The target is a DM13 domain-containing protein from Cyanobacteriota.

Target sequence: MGAFSGTNDHTTSGNVGVAIIAGVGGDLAFQNFTTDAEGELNGYLTINGDLSKQTVDLGPLPAVEGSFNVSFPGDTDISLFDTVVVATGETGVGAARVP

Starting minibinder sequence: DELDEILQKIANFIIKQVGIMPEDSKKFAERFKKAVSDWLKKGKTVVIKSGYVVLRISPNEDLKKLRKKADDWMAEVAKNPSSIYIYPV

Predicted structure:
Amino acid sequence: MGAFSGTNDHTTSGNVGVAIIAGVGGDLAFQNFTTDAEGELNGYLTINGDLSKQTVDLGPLPAVEGSFNVSFPGDTDISLFDTVVVATGETGVGAARVP
Amino acid sequence: DELDEILQKIANFIIKQVGIMPEDSKKFAERFKKAVSDWLKKGKTVVIKSGYVVLRISPNEDLKKLRKKADDWMAEVAKNPSSIYIYPV
Repeated sequence: MGAFSGTNDHTTSGNVGVAIIAGVGGDLAFQNFTTDAEGELNGYLTINGDLSKQTVDLGPLPAVEGSFNVSFPGDTDISLFDTVVVATGETGVGAARVP
Repeated sequence: DELDEILQKIANFIIKQVGIMPEDSKKFAERFKKAVSDWLKKGKTVVIKSGYVVLRISPNEDLKKLRKKADDWMAEVAKNPSSIYIYPV
């Protein structure tokens, strides 16, 4: 389970757990997520937290705080990605490593 | 049957370990058991990995041995939580 740290001068906290069934689907489970960022939040799977490289766009998060799940389809090759990033617009506000 | 019971026990552990919300738990468990069962029927070995801790489920494996391996795997994973990967080999 990965712990969020804030990025780009934002304060972000919470945890995220990951379960992947190859070729079937994956789930990200956010726990006690909170951030000082305002507005709509989007999730990304990234390489080392880098939004400028290859990413998986998880779409808008279903909530901006608390505990919730994000599912993604099994046709996504997630073996390259090690870090979940939450962003507002194109600016990351939190990152959690998910090795 | 006994395999379903073992797989359900593993699914419940993963749900708790990952933090999957109650409203998503049944769907995860059903997808997990179906995927594992389908792979085993095709003669594939299923690997469930968390960090360095690996559970291997062979086709036609003795279910008493599997239950013990699963219990041991869950106990070890609980000490050092990590992402859970499930795949066939």

None of these binders has been made or assayed; all structures and binding effects are computed predictions.

## Round 1: Met21Pro

Met21Pro makes no appreciable difference to predicted binding. In this binder loop, methionine rests against target Ser67 and Phe68, whereas the compact proline ring lies against target Asn69. One nonpolar contact appears to stand in for the other, and the starting design remains the parent.

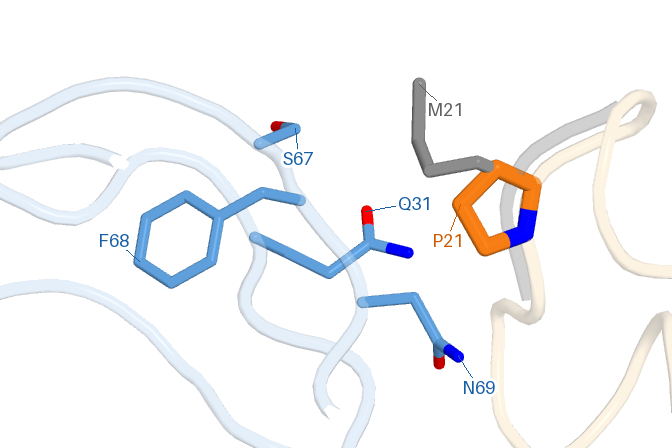
Met21Pro near target Ser67, Phe68 and Asn69, with the old side chain gray, the new one orange and target residues blue. The close-ups each come from a single predicted structure, whose polar contacts are dashed; only those that persist from model to model count as bonds in the text.

## Round 2: Lys27Arg

Owing to Lys27Arg, the modelled complex strengthens. The lysine, in binder helix 2, has no persistent partner, but arginine forms a salt bridge with target Asp27 and a hydrogen bond to target Ser71. The charge is unchanged, so the gain probably reflects the reach and multiple hydrogen-bond donors of the guanidinium group. This variant becomes the parent.

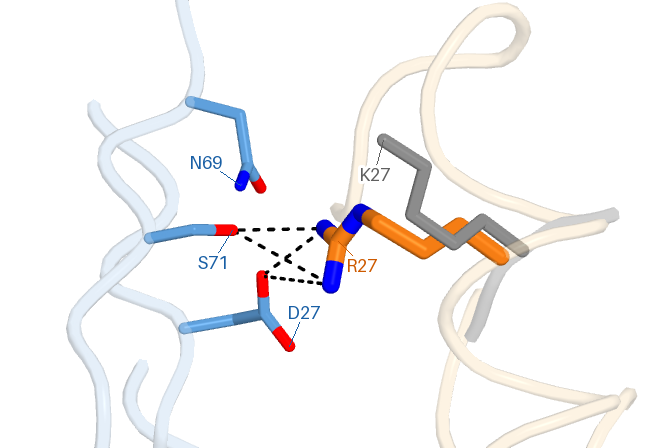
Lys27Arg with target Asp27, Asn69 and Ser71.

## Round 3: Tyr85Ile

The expectation is that Tyr85Ile strengthens binding. Tyrosine in binder strand 3 contacts target Ile20, while isoleucine reaches both Ile20 and Ile78. A β-branched aliphatic residue favors strand geometry and plausibly fits these hydrophobic neighbors better. The mutation is carried forward, although binder Arg27 loses its bond to target Ser71 and binder Phe28 leaves target Ala19.

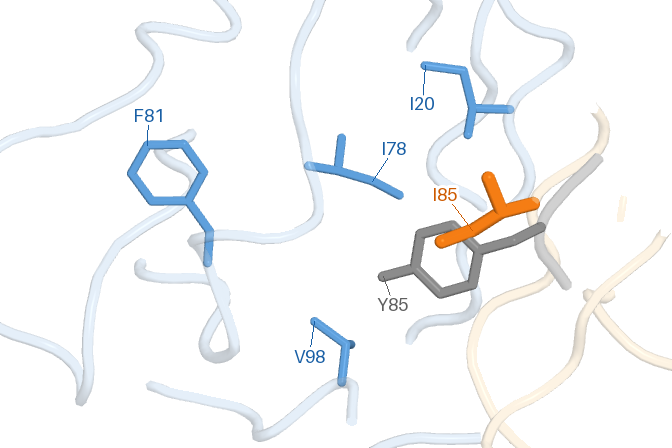
Tyr85Ile with target Ile20, Ile78, Phe81 and Val98.

## Round 4: Asp38Asn

If the parent is edited by Asp38Asn, it is predicted to bind about as strongly. Neither residue at this helix 2 position makes lasting contact with the target, so removing the charge seems to matter little. The parent is retained.

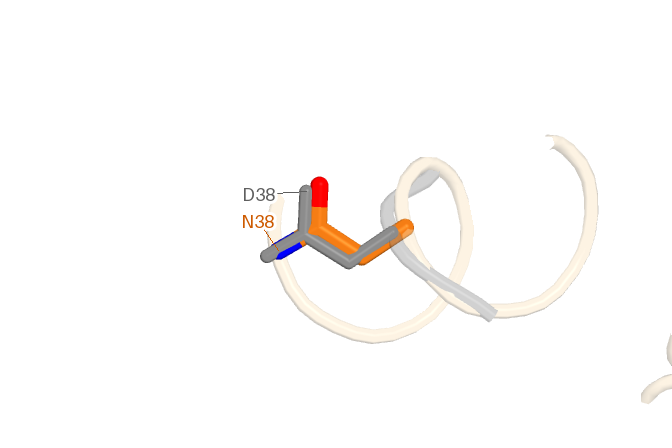
Asp38Asn, with no target residue close enough to be drawn.

## Round 5: Met21Pro

Computed binding after Met21Pro, now on the parent carrying Arg27 and Ile85, remains comparable. Proline keeps methionine's contact with target Phe68 and exchanges target Ser67 for Asn69. The loop evidently tolerates the more rigid residue without benefiting from it, and the mutation is not adopted.

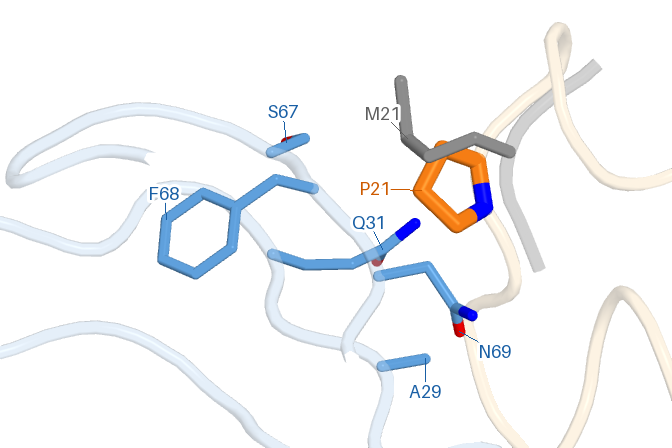
Met21Pro with target Gln31, Ser67, Phe68 and Asn69.

## Round 6: Phe32Tyr

Phe32Tyr leaves predicted binding essentially unchanged. Either ring in binder helix 2 only grazes target Ile21, and the added hydroxyl finds no target partner. Elsewhere, binder Ser82 gains a hydrogen bond to the target backbone, while binder Arg31 and Ser83 lose such bonds. The parent stays.

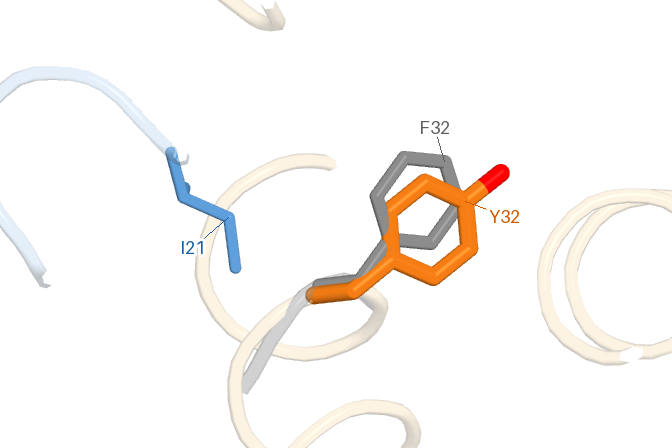
Phe32Tyr beside target Ile21.

## Round 7: Gly19Gln

With Gly19Gln, the modelled complex weakens. Glutamine preserves this binder loop's backbone hydrogen bond to target Gln31 and adds packing against target Met1 and Gln31, but binder Ile85 loses target Ile20. The loop may need a conformation that glycine adopts more easily, although the contacts alone do not establish this. The mutation is discarded.

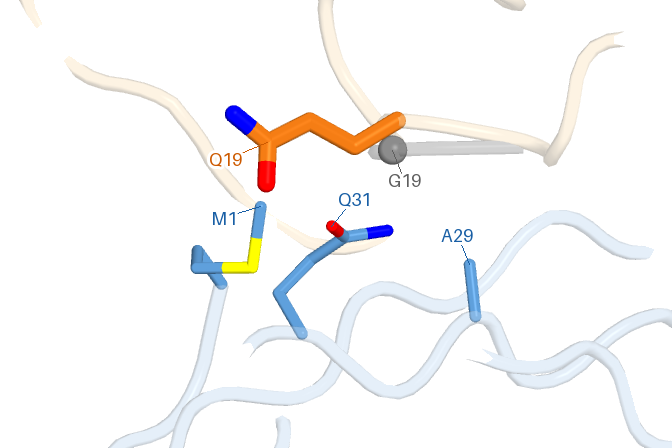
Gly19Gln with target Met1, Ala29 and Gln31.

## Round 8: Ile84Lys

Ile84Lys is expected to weaken binding substantially. Ile84 pairs binder strand 3 with a target strand through backbone hydrogen bonds to Val18 and Ile20. With lysine this pairing disappears, replaced by packing on target Val18 and bonds to the backbone of target Phe81 and Val98. The binder shifts, and its Phe28 and Arg31 lose target Ile21 and Val24, respectively. A charged side chain here appears incompatible with the strand pairing, and the parent is kept.

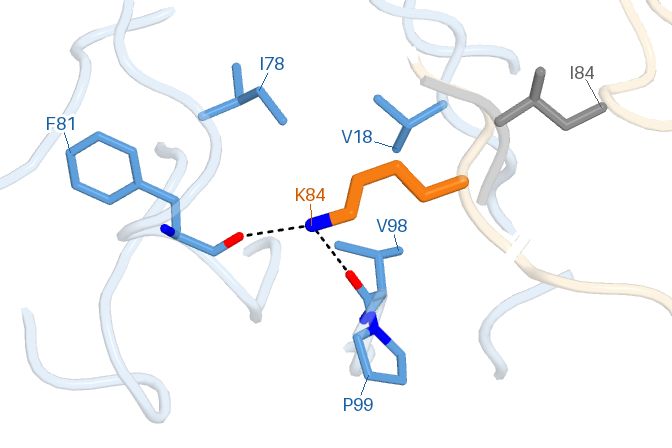
Ile84Lys with target Val18, Phe81 and Val98, the old binder overlaid on the new pose.

## Round 9: Ile84Arg

If the parent instead receives Ile84Arg, it is predicted to bind far less strongly. Arginine lies against target Val18, Ile20 and Pro99 and bonds to the backbone of target Phe81, but the strand pairing at this position is again lost. Binder Trp39 also parts from target Ile21. As with lysine, new side-chain contacts apparently cannot replace the backbone bonds. The variant is dropped.

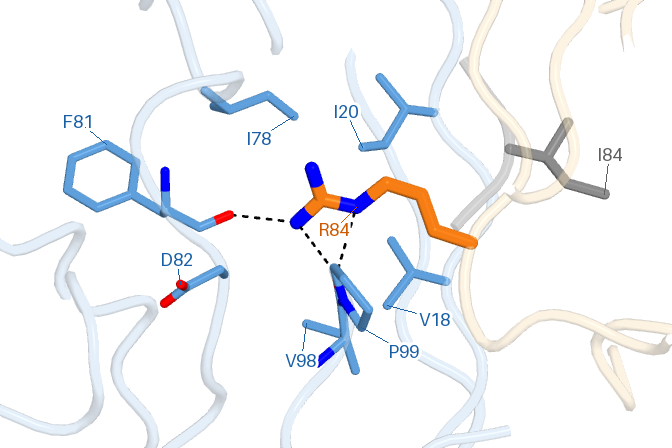
Ile84Arg with target Val18, Ile20, Phe81 and Pro99.

## Round 10: Arg27Tyr

Modelled binding after Arg27Tyr deteriorates. The uncharged tyrosine cannot reproduce arginine's salt bridge to target Asp27 and finds no stable alternative. Binder Arg31 takes over that salt bridge but gives up its hydrogen bond to the backbone of target Val24, which suggests that one arginine serves the two sites poorly. Arg27 stays.

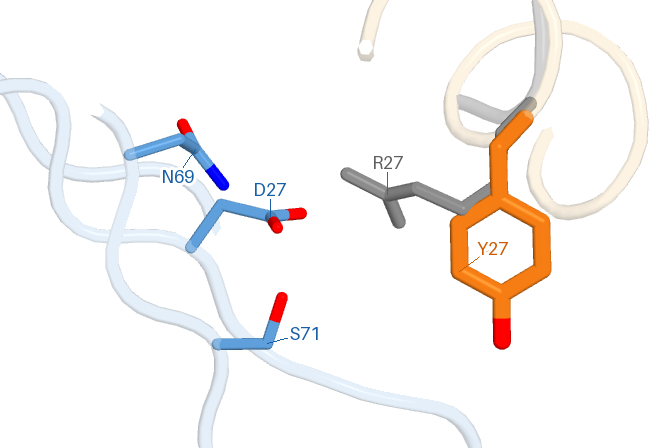
Arg27Tyr with target Asp27, Asn69 and Ser71.

## Round 11: Asp24Glu

Asp24Glu makes predicted binding no different. The aspartate in this binder loop sits against target Asn69, which the longer glutamate only brushes; binder Met21 picks up that contact. Binder Arg27 also loses its salt bridge to target Asp27 without an evident penalty, so that bridge is not indispensable in every context. The parent is unchanged.

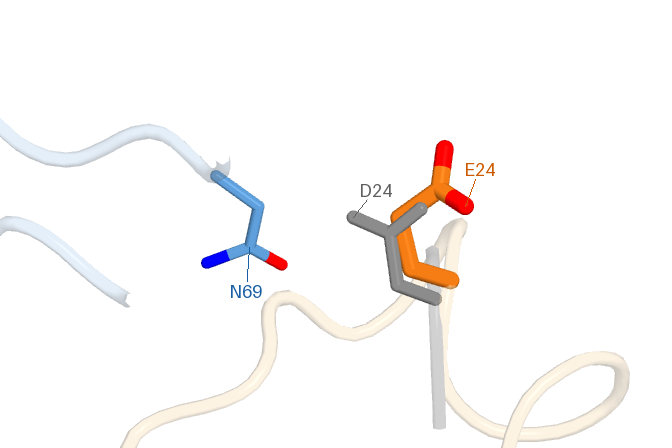
Asp24Glu beside target Asn69.

## Round 12: Met21Gln, Arg27Met, Ala35Ser and Pro81Leu

With Met21Gln, Arg27Met, Ala35Ser and Pro81Leu together, the computed complex holds about as well as before. Binder Gln21 retains the contacts with target Ser67 and Phe68, and Ser35, like alanine, only skims target Ile21 and Val24. Binder Met27 forfeits the salt bridge to target Asp27, while loop residue Leu81 settles against target Met1, which proline scarcely reaches. Gains may offset losses, but the individual effects cannot be separated. None is carried forward.

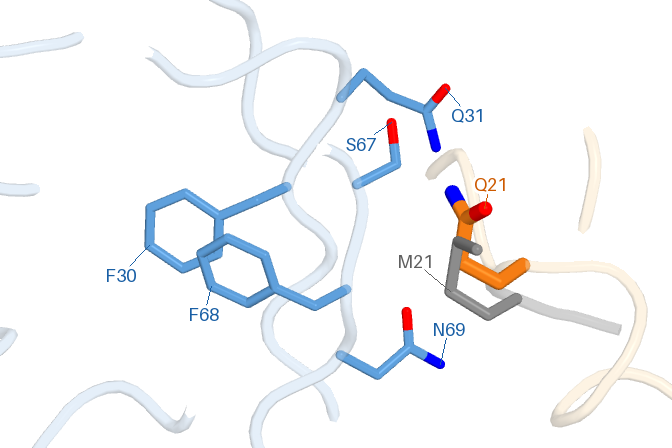
Met21Gln with target Ser67, Phe68 and Asn69.

## Round 13: Phe28Gln

The prediction is that Phe28Gln weakens binding. The phenyl ring in binder helix 2 covers target Ile21, whereas glutamine hydrogen-bonds to target Asp27. Binder Arg31 replaces Arg27 in the salt bridge to that aspartate, and binder Met21 loses target Phe68. The new polar contacts probably fail to repay the lost hydrophobic burial, and Phe28 is retained.

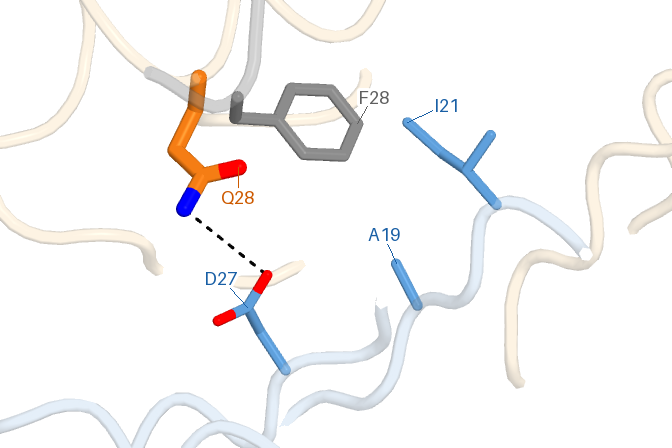
Phe28Gln with target Ala19, Ile21 and Asp27.

## Round 14: Ser82Leu

If the parent carries Ser82Leu, it is expected to bind just as strongly. Serine in the loop before binder strand 3 makes only marginal contact with target Met1 and Pro99. Leucine rests on Pro99, and binder Pro81 gains a backbone hydrogen bond with Met1. The contacts do not explain why these additions bring no benefit. The parent stands.

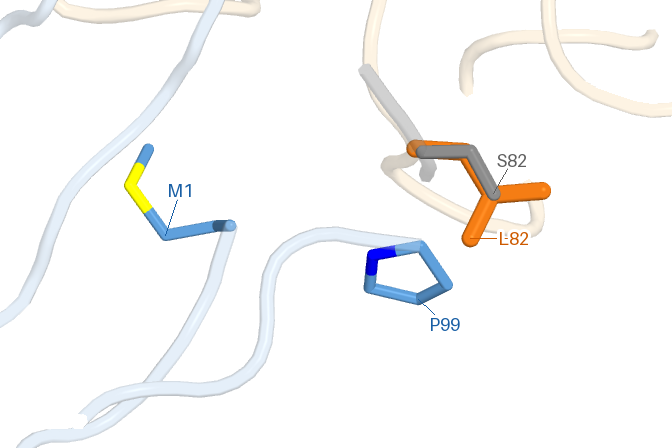
Ser82Leu with target Met1 and Pro99.

## Round 15: Ile85Phe

Predicted binding after Ile85Phe declines. Phenylalanine touches target Ile20 and Ile78 just as isoleucine does, so the identity of the partners does not account for the loss. Because tyrosine also fares worse than isoleucine, this strand position probably suits a compact, branched side chain better than an aromatic ring. Ile85 is kept.

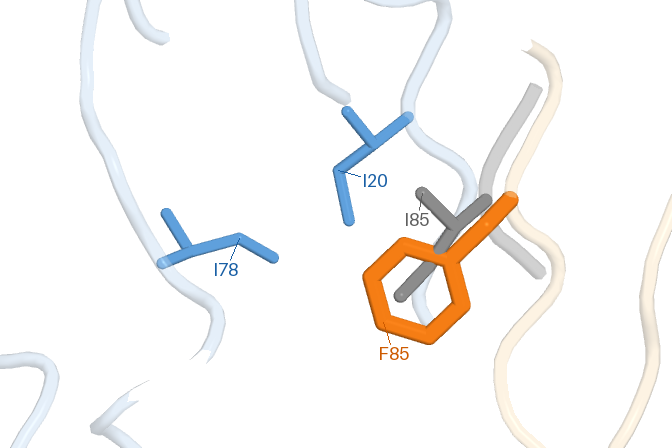
Ile85Phe with target Ile20 and Ile78.

## Round 16: Met21Pro, Asp24Thr, Lys26Glu and Ser83Met

Met21Pro, Asp24Thr, Lys26Glu and Ser83Met together make predicted binding stronger. Binder Pro21 contacts target Phe68 and Asn69 as in round 5, Thr24 only grazes Asn69, and position 26 remains without a steady target partner. Binder Arg27 regains its bond to target Ser71.

The largest contact change is at binder loop position 83. Methionine gives up serine's hydrogen bond to the backbone of target Val98, keeps the backbone bond with Pro99, and nestles among target Val18, Ile78, Phe81, Asp82 and Val98. Filling this mostly hydrophobic pocket is a plausible source of the gain, and Met21Pro alone is neutral, but no variant isolates Ser83Met. All four mutations enter the new parent.

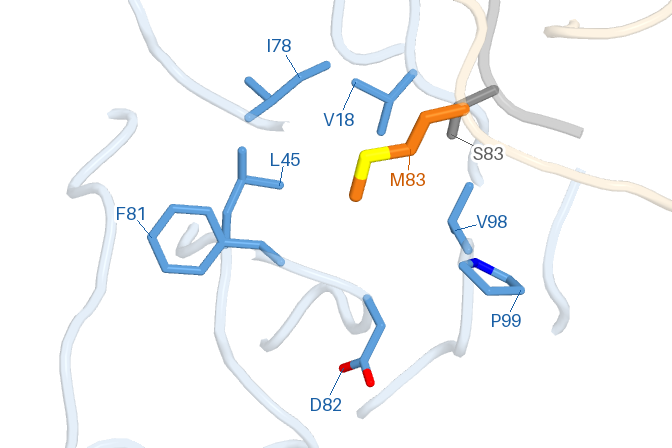
Ser83Met with target Val18, Ile78, Phe81, Asp82 and Val98.

## Round 17: Thr24Asn, Arg31Asn, Lys64Glu and Ile84Leu

Under Thr24Asn, Arg31Asn, Lys64Glu and Ile84Leu, the modelled complex remains about as stable. Binder Asn24 makes fuller contact with target Asn69. Binder Asn31 still touches target Val24 but lacks arginine's bond to its backbone, and binder Arg27 loses target Ser71. Position 64, in binder helix 3, engages the target in neither form.

Binder Leu84 preserves the backbone pairing with target Val18 and Ile20 and adds contact with Ala19. Unlike lysine or arginine, an aliphatic replacement thus appears tolerated, at least in this combination. The parent is retained.

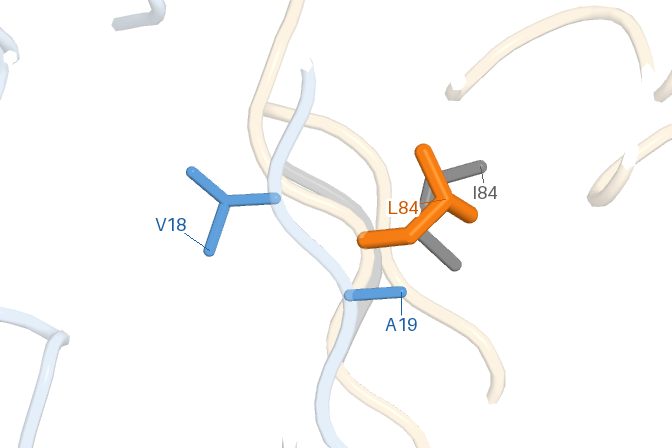
Ile84Leu with target Val18 and Ala19.

## Final design and target preferences

The best design is that of round 16, carrying Met21Pro, Asp24Thr, Lys26Glu, Lys27Arg, Ser83Met and Tyr85Ile. It is predicted to bind far better than the starting design, with a confidently modelled interface.

Final sequence: DELDEILQKIANFIIKQVGIPPETSERFAERFKKAVSDWLKKGKTVVIKSGYVVLRISPNEDLKKLRKKADDWMAEVAKNPSMIIIYPV

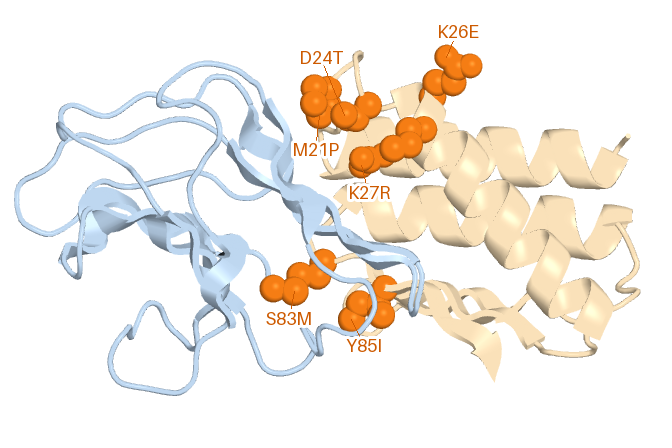
The final complex, with the target pale blue, the binder pale orange and side chains that differ from the start as orange spheres.

The predictions favor a binder that pairs a strand with target Val18, Ile20 and Ala22 through the backbone of binder residues 84 and 86. This strand does best with aliphatic side chains: isoleucine or possibly leucine at 84, and isoleucine at 85, facing target Ile20 and Ile78. Methionine at binder position 83 fills the pocket beside target Phe81 and Val98, although its benefit is inferred from a combined change.

Around the strand, the favored design covers target Ile21 with binder Phe28, Trp39 and Ile86, and places binder Val18 against target residues 17 to 19. Of these, only Phe28 is varied. Arginine is preferred at binder position 27, opposite target Asp27 and Ser71, and glycine at 19. Binder positions 21, 24, 32, 38 and 82 tolerate the substitutions tried.

The predictions disfavor positive charge at binder position 84 most strongly, followed by aromatic rings at 85, tyrosine at 27, and glutamine at 19 or 28. Added contacts alone do not ensure better predicted binding, especially when they displace strand pairing or hydrophobic packing.